# Designing a minibinder against Arabidopsis ABCG3

This site on ABC transporter G family member 3 (ABCG3) from Arabidopsis thaliana asks one binder to fit two kinds of surface. A helical patch exposes leucines and tyrosines beside a glutamate, while neighbouring loops mix aromatic, sulfur-containing and polar groups. The starting design is a three-helix minibinder of 87 residues. All structures and effects on binding described here are computed, resting on a prediction model's assessment of the interface rather than on measurement.

Target sequence: IAWKDLTVTMKGKRKYSDKVVKSSNGYAFPGTMTVIMGPAKSGKSTLLRALAGRLPPSAKMYGEVFVNGSKSHMPYGSYGFVERETQLIGSLTVREFLYYSALLQLPGFLFQKRSVVEDAIQAMSLSDYANKLIGGHCYMKGLRSGERRRVSIARELVMRPHILFIDEPLYHLDSVSALLMMVTLKKLASMGCTLVFTIYQSSTEVFGLFDRICLLSNGNTLFFGETLACLQHFSNAGFPCPI

Starting binder: SPEDLQRLAEKIIELTREVFRALMLAKQGDPETALRKIEDLERKLQELEDEIGKYSPEEAKRLQDEVEKLREWLEYIRKLIEFLLRE

This is the structural model for those sequences.
Amino acid sequence: IAWKDLTVTMKGKRKYSDKVVKSSNGYAFPGTMTVIMGPAKSGKSTLLRALAGRLPPSAKMYGEVFVNGSKSHMPYGSYGFVERETQLIGSLTVREFLYYSALLQLPGFLFQKRSVVEDAIQAMSLSDYANKLIGGHCYMKGLRSGERRRVSIARELVMRPHILFIDEPLYHLDSVSALLMMVTLKKLASMGCTLVFTIYQSSTEVFGLFDRICLLSNGNTLFFGETLACLQHFSNAGFPCPI
Amino acid sequence: SPEDLQRLAEKIIELTREVFRALMLAKQGDPETALRKIEDLERKLQELEDEIGKYSPEEAKRLQDEVEKLREWLEYIRKLIEFLLRE
Repeated sequence: IAWKDLTVTMKGKRKYSDKVVKSSNGYAFPGTMTVIMGPAKSGKSTLLRALAGRLPPSAKMYGEVFVNGSKSHMPYGSYGFVERETQLIGSLTVREFLYYSALLQLPGFLFQKRSVVEDAIQAMSLSDYANKLIGGHCYMKGLRSGERRRVSIARELVMRPHILFIDEPLYHLDSVSALLMMVTLKKLASMGCTLVFTIYQSSTEVFGLFDRICLLSNGNTLFFGETLACLQHFSNAGFPCPI
Repeated sequence: SPEDLQRLAEKIIELTREVFRALMLAKQGDPETALRKIEDLERKLQELEDEIGKYSPEEAKRLQDEVEKLREWLEYIRKLIEFLLRE
């Protein structure tokens, strides 16, 4: 996927539209992890949604998005989008939740839905949790935040997407859970899934796992390139990366 | 009592699982039986909501929230089953 001169405006409280993303350029190669980094209100979630075709009705997009060199929209079912906070059904086990999610999302009958669910469980390192209740509601303890986040991603994997967009995969995760998530996502990418996701902040260990960085501030793309080039760019300018 | 609220929570969990089992039954080719199960589950959910209503809103807030979520799922799945019956 690639984008050129991508600008997104949103209705503000005033009569005039606010530019949330300002002439952004970038790309994500197949089977890689491309990260959109930036502080709160930098436009990272808006850029992610624009690339996925998930902008709210109050937003307008200008510029171009290319998928495999084509300007066409991504086909239905070819991509996944994982929201920052995903509603899980705590009364179901992990396997049940993924299975019923597949039943609801796929048109028609698919007798192979069990294999897709088992593949998603394995891809997200959920095998030990598959028969456990998701929980976290109705006075019931459940999965920890790291496992819940992996379930959220696994739900989208049942559609076998070529491109997966994830809004803040590390949201509310401790450092160990965050590292496990990134290792898991890197393995997922190596198996052919293209990953594009947003991150507010990362540790040095997590940062080293990213293939490409799109650094945003105030809607502006401050840097786009490979992770190592990002470190060299700021070091050469006398501003070491604050990570 | 805390034990009563826990018992009601367990009932919500079981009803939720039964709703999704009815969805599975409909997709496996028996939407008529699934619809009857959904109708029974709608009645059970109403009875459960009435029982929860005997508690103060502060005591039962999380249970009431979960019942509303389950009612939305019931309505959605009922419509899906009715669609399958017309095929």

Binder helices 1 and 3 face the target. Binder Phe20 lies against target Ile89, Leu92 and Tyr100, binder Trp73 meets target Ile89 and Leu104, and binder Arg17 pairs with target Glu96. Below, residues numbered up to 87 belong to the binder and higher numbers to the target. Each mutant is made from, and compared with, the best design so far, called the parent.

## 1. R21L and M24L

On helix 1, Arg21 grazes target Tyr100, while Met24 rests on Tyr99 and Tyr100. With leucine at both positions, predicted affinity is slightly higher, and this mutant becomes the parent. Leu21 remains marginal, but Leu24 shifts to target Leu103 and Leu110, and binder Gln28 also reaches Leu110. Leucine may nest better among these aliphatic side chains, though neither change is tested alone.

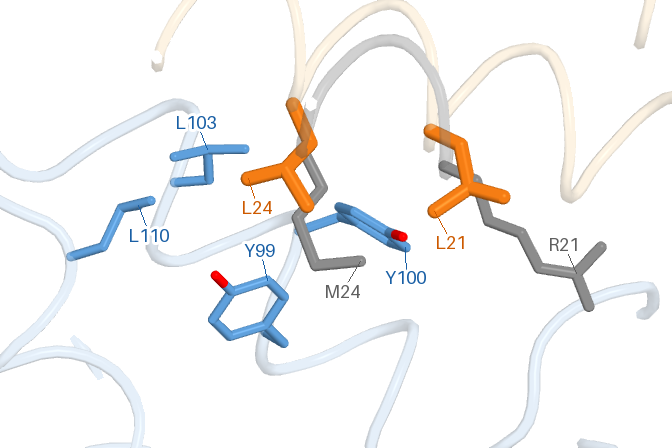
M24L and R21L beside target Tyr99, Tyr100, Leu103 and Leu110, with old side chains gray, new ones orange and target residues blue. Only one of the repeated predictions is pictured each time, with dashes for its possible hydrogen bonds; only those that persist from model to model count as bonds in the text.

## 2. L21R and K27R

Leu21 only brushes target Tyr100, and Lys27, further along helix 1, leans on Leu103. Two arginines leave predicted affinity about the same, so the parent stays. Arg27 hydrogen-bonds to the Leu103 backbone, but binder Leu23 loses Leu103 and Thr16 loses Leu92. The new bond and the lost packing may cancel.

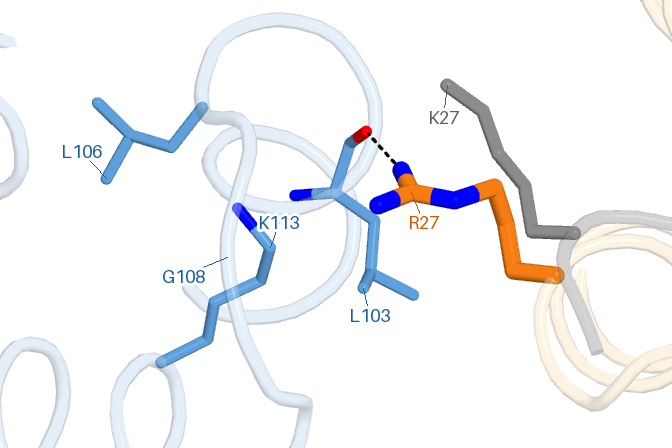
K27R with target Leu103, Leu106, Gly108 and Lys113.

## 3. L21R and E59L

The same change near target Tyr100 now accompanies replacement of Glu59, which hydrogen-bonds from helix 3 to the backbone of target Tyr139. Predicted affinity hardly moves, and neither change is kept. Leu59 finds no lasting partner, which suggests that this hydrogen bond is dispensable, perhaps because water satisfies the backbone equally well.

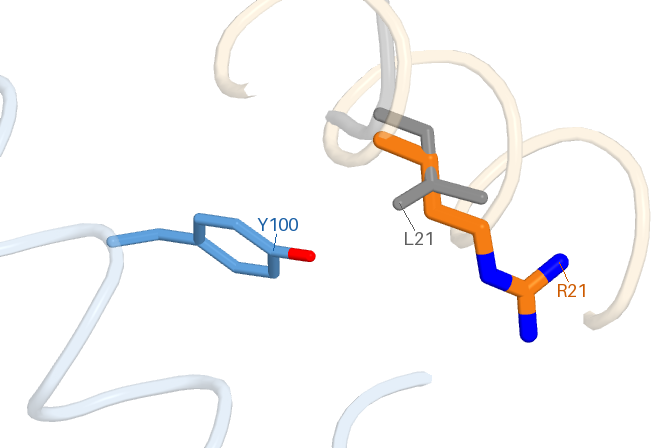
L21R beside target Tyr100.

## 4. L5F and A9K

Early in helix 1, Leu5 sits against target Tyr139, and Ala9 lightly touches Cys138 and Tyr139. Enlarging both leaves predicted affinity level, and the parent is retained. Phe5 loses steady contact, whereas Lys9 lies along both target residues and hydrogen-bonds to the Cys138 backbone. Other backbone bonds appear as packing on Tyr139 and Met140 is lost, so the mutant seems to trade interactions of similar worth.

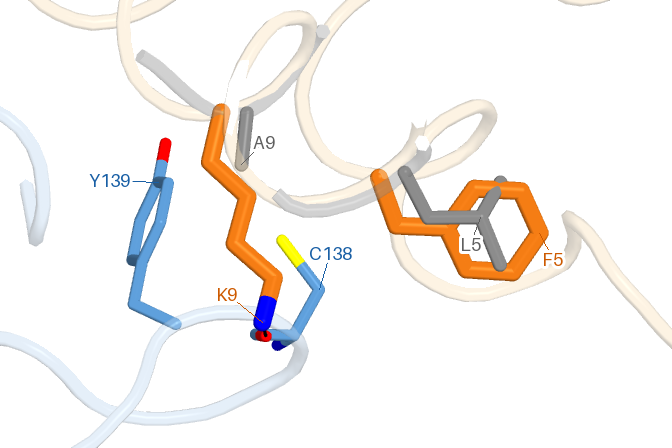
A9K and L5F with target Cys138 and Tyr139.

## 5. L21R and F83R

Leu21 sits at the fringe of target Tyr100, and Phe83, late in helix 3, has no consistent target contact. Arginine at both gives slightly higher predicted affinity, and the pair is carried forward. Neither gains a partner, so the contacts do not explain the result. Exposed positions may simply suit charged side chains better than hydrophobic ones.

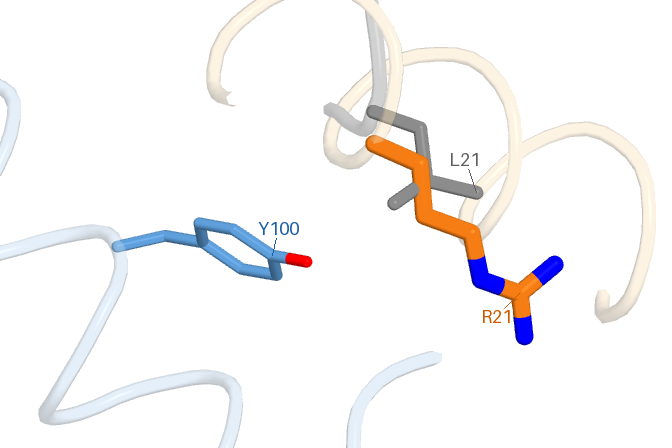
L21R next to target Tyr100.

## 6. P2L and R83F

Pro2 and Arg83 lie near opposite ends of the chain, neither in steady contact with the target. The mutant matches the parent in predicted affinity and is set aside. Leu2 reaches target Tyr139 while binder Ala9 loses it. This may be an even exchange, or a small benefit hidden by the removal of Arg83.

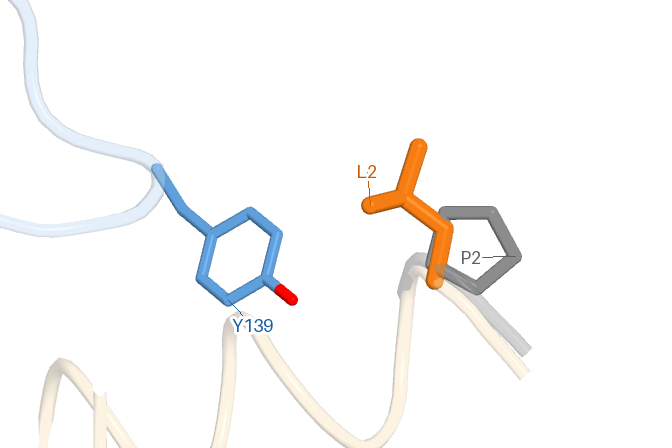
P2L beside target Tyr139.

## 7. L25E, Q28E and R83E

Glutamate replaces Leu25 and Gln28 on helix 1 and Arg83 on helix 3, none of which holds a steady target contact in this parent. Predicted affinity is lower, and the changes are dropped. Glu28 does touch target Leu103 and form a salt bridge with Lys113, while binder Ala9 loses Tyr139. Added negative charge, some of it beside a hydrophobic patch, may cost more than the bridge returns, but no single change can be blamed.

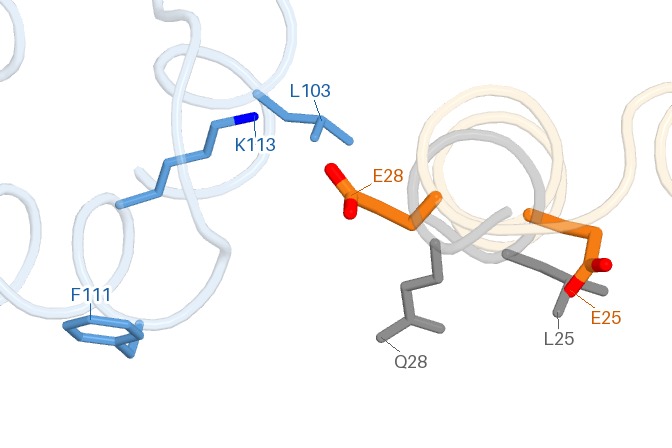
Q28E and L25E with target Leu103, Phe111 and Lys113.

## 8. E10R, T33E and R62Y

Glu10 on helix 1 and Thr33 on helix 2 do not engage the target, while Arg62 on helix 3 touches target Cys138. This mutant has higher predicted affinity and becomes the parent. Tyr62 spreads across His137, Cys138 and Tyr139. Elsewhere, binder Gln6, Ile12 and Thr16 gain packing on Tyr139, Met140 and Leu92, respectively. Better coverage of the loop is a plausible cause, although Arg10 and Glu33 could contribute without touching it.

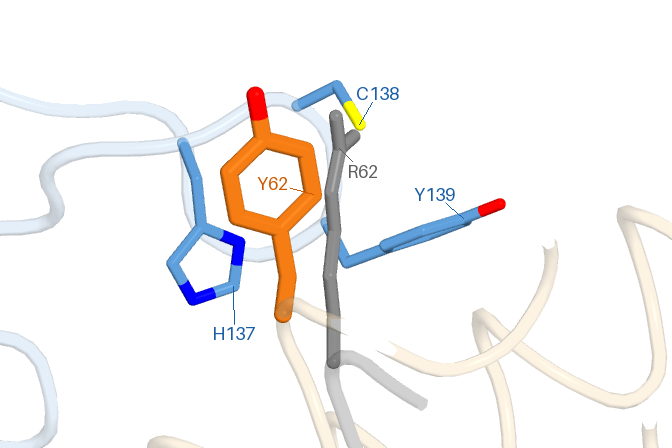
R62Y with target His137, Cys138 and Tyr139.

## 9. E33T, Y62R and R83F

Three positions revert to their starting residues: Tyr62, which spans target His137 to Tyr139, and the non-contacting Glu33 and Arg83. The result is lower predicted affinity, so the parent stands. Arg62 reaches only Cys138, target Met140 loses binder Ile12 and Glu66, and Leu110 loses binder Leu24. This fits a role for position 62 in seating the loop, without separating it from the other reversions.

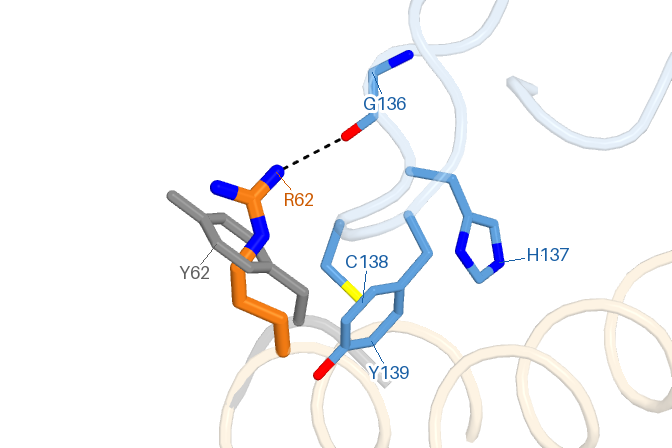
Y62R with target Gly136, His137, Cys138 and Tyr139.

## 10. Y62L and R83F

Leucine replaces the tyrosine lying over target His137, Cys138 and Tyr139, and Arg83, outside the interface, again becomes phenylalanine. Predicted affinity is essentially unchanged, and the mutant is not adopted. Leu62 keeps His137 and Tyr139, suggesting that the loop does not require an aromatic partner here. Opposing effects of the two changes are also possible.

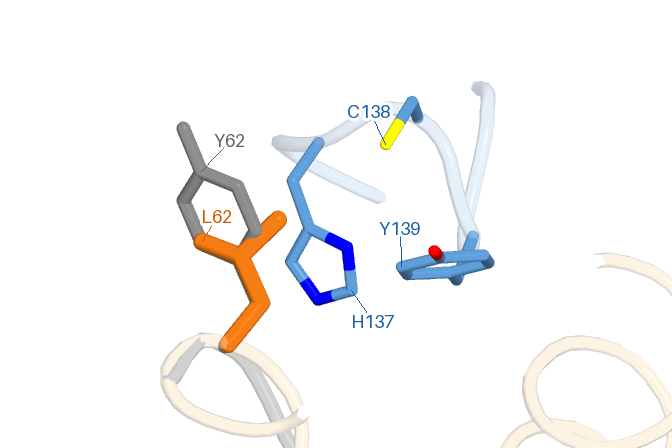
Y62L beside target His137, Cys138 and Tyr139.

## 11. A9V and L23I

Both changes fall on the binding face of helix 1, where Ala9 meets target Tyr139 and Leu23 meets Leu103 and Leu104. Predicted affinity is far lower, and both are discarded. Ile23 keeps the same partners and Val9 adds Met140, but binder Gln6 loses its hydrogen bond to the Tyr139 backbone, Ile12 loses Met140 and Leu24 loses Leu110. Binder Lys27 gains contacts yet approaches the like-charged Lys113. Valine and isoleucine branch close to the backbone and favor helices less, so either could disturb how this helix sits.

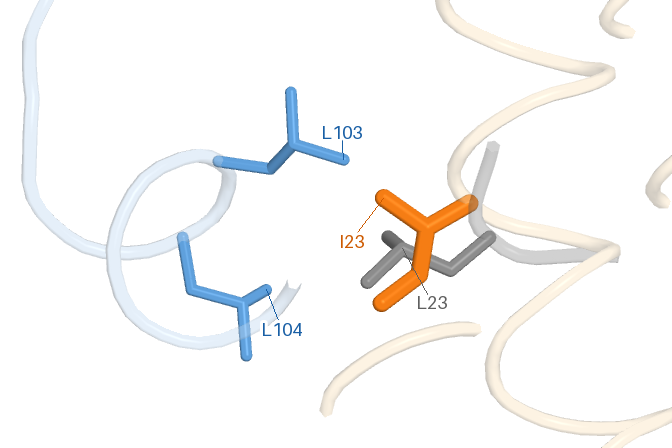
L23I with target Leu103 and Leu104.

## 12. L70F and R83E

Neither Leu70 nor Arg83, both on helix 3, regularly touches the target. With phenylalanine and glutamate in their places, predicted affinity falls far below that of the parent, which is kept. The new residues also lack target contacts, and binder Glu66 loses its hydrogen bond to target His137, which seems too little to explain the drop. Phe70 may crowd the helical bundle, or the charge reversal at 83 may be unfavorable, as mutant 7 also allows.

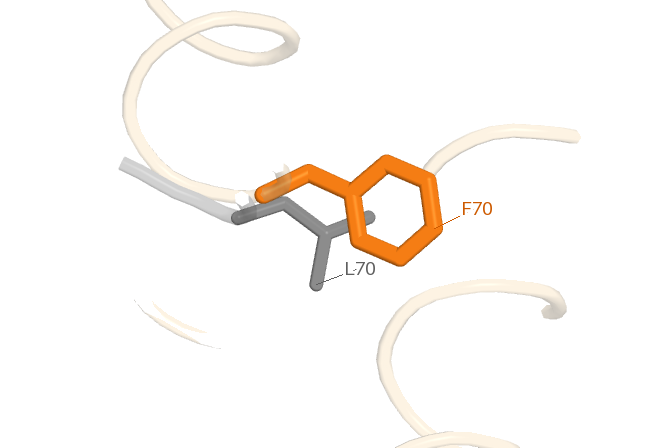
L70F, with no target residue near enough to draw.

## 13. V19L and L84I

Val19 on helix 1 and Leu84 on helix 3, both without stable target contacts, are exchanged for other aliphatic residues. No appreciable shift in predicted affinity follows, and the parent remains. Both positions stay off the interface, though binder Lys27 gains a hydrogen bond to the Leu103 backbone. The fold appears to tolerate this pair.

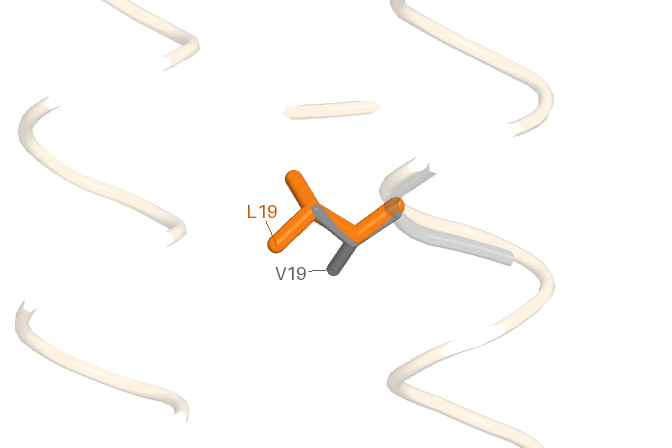
V19L, with no target residue within drawing range.

## 14. Y62L

Tyr62, lying across target His137, Cys138 and Tyr139, becomes leucine while Arg83 stays in place. Predicted affinity is higher, and the change is kept. Leu62 contacts His137 and Tyr139 but not Cys138, so the gain probably reflects a better fit rather than wider coverage. Mutant 10 differs only in having Phe83 and shows no gain, which suggests that Arg83 helps indirectly.

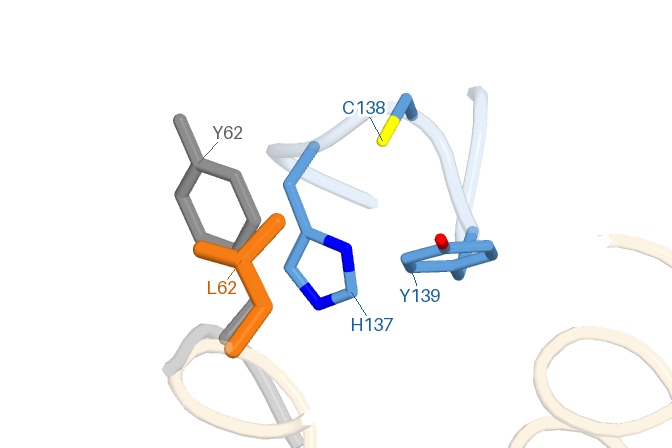
Y62L with target His137, Cys138 and Tyr139.

## The final design and what the target favors

Mutant 14 is the best design overall, carrying E10R, M24L, T33E, R62L and F83R. Its predicted affinity is far higher than the starting design's, and its interface is modelled with moderate confidence.

Final binder: SPEDLQRLARKIIELTREVFRALLLAKQGDPEEALRKIEDLERKLQELEDEIGKYSPEEAKLLQDEVEKLREWLEYIRKLIERLLRE

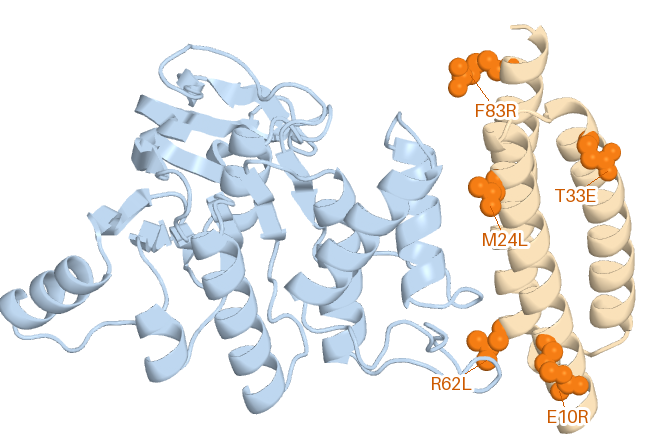
The final complex, with the target pale blue, the binder pale orange and side chains that differ from the start as orange spheres.

The predictions favor a hydrophobic binder face, with aromatic Phe20 and Trp73 and aliphatic Leu23 and Leu24 together covering target Ile89, Leu92, Tyr100, Leu103, Leu104 and Leu110. Binder Arg17 supplies a positive partner for target Glu96. Positions 17, 20 and 73 are never varied, so their importance is inferred from contacts alone.

Against the target loop from His137 to Met140, the favored design places nonpolar Leu5, Ala9, Ile12, Ile13, Leu62 and Leu63, with hydrogen bonds from Gln6 and Glu66. The clearest preference is for leucine over tyrosine at binder position 62, while away from the interface arginine appears preferable at 83.

The predictions disfavor β-branched residues at 9 and 23 together, glutamates at 25, 28 and 83 together, and Phe70 combined with Glu83. They also give little reason to pursue extra polar contacts at the rim, since mutants that add them there show no gain in predicted affinity.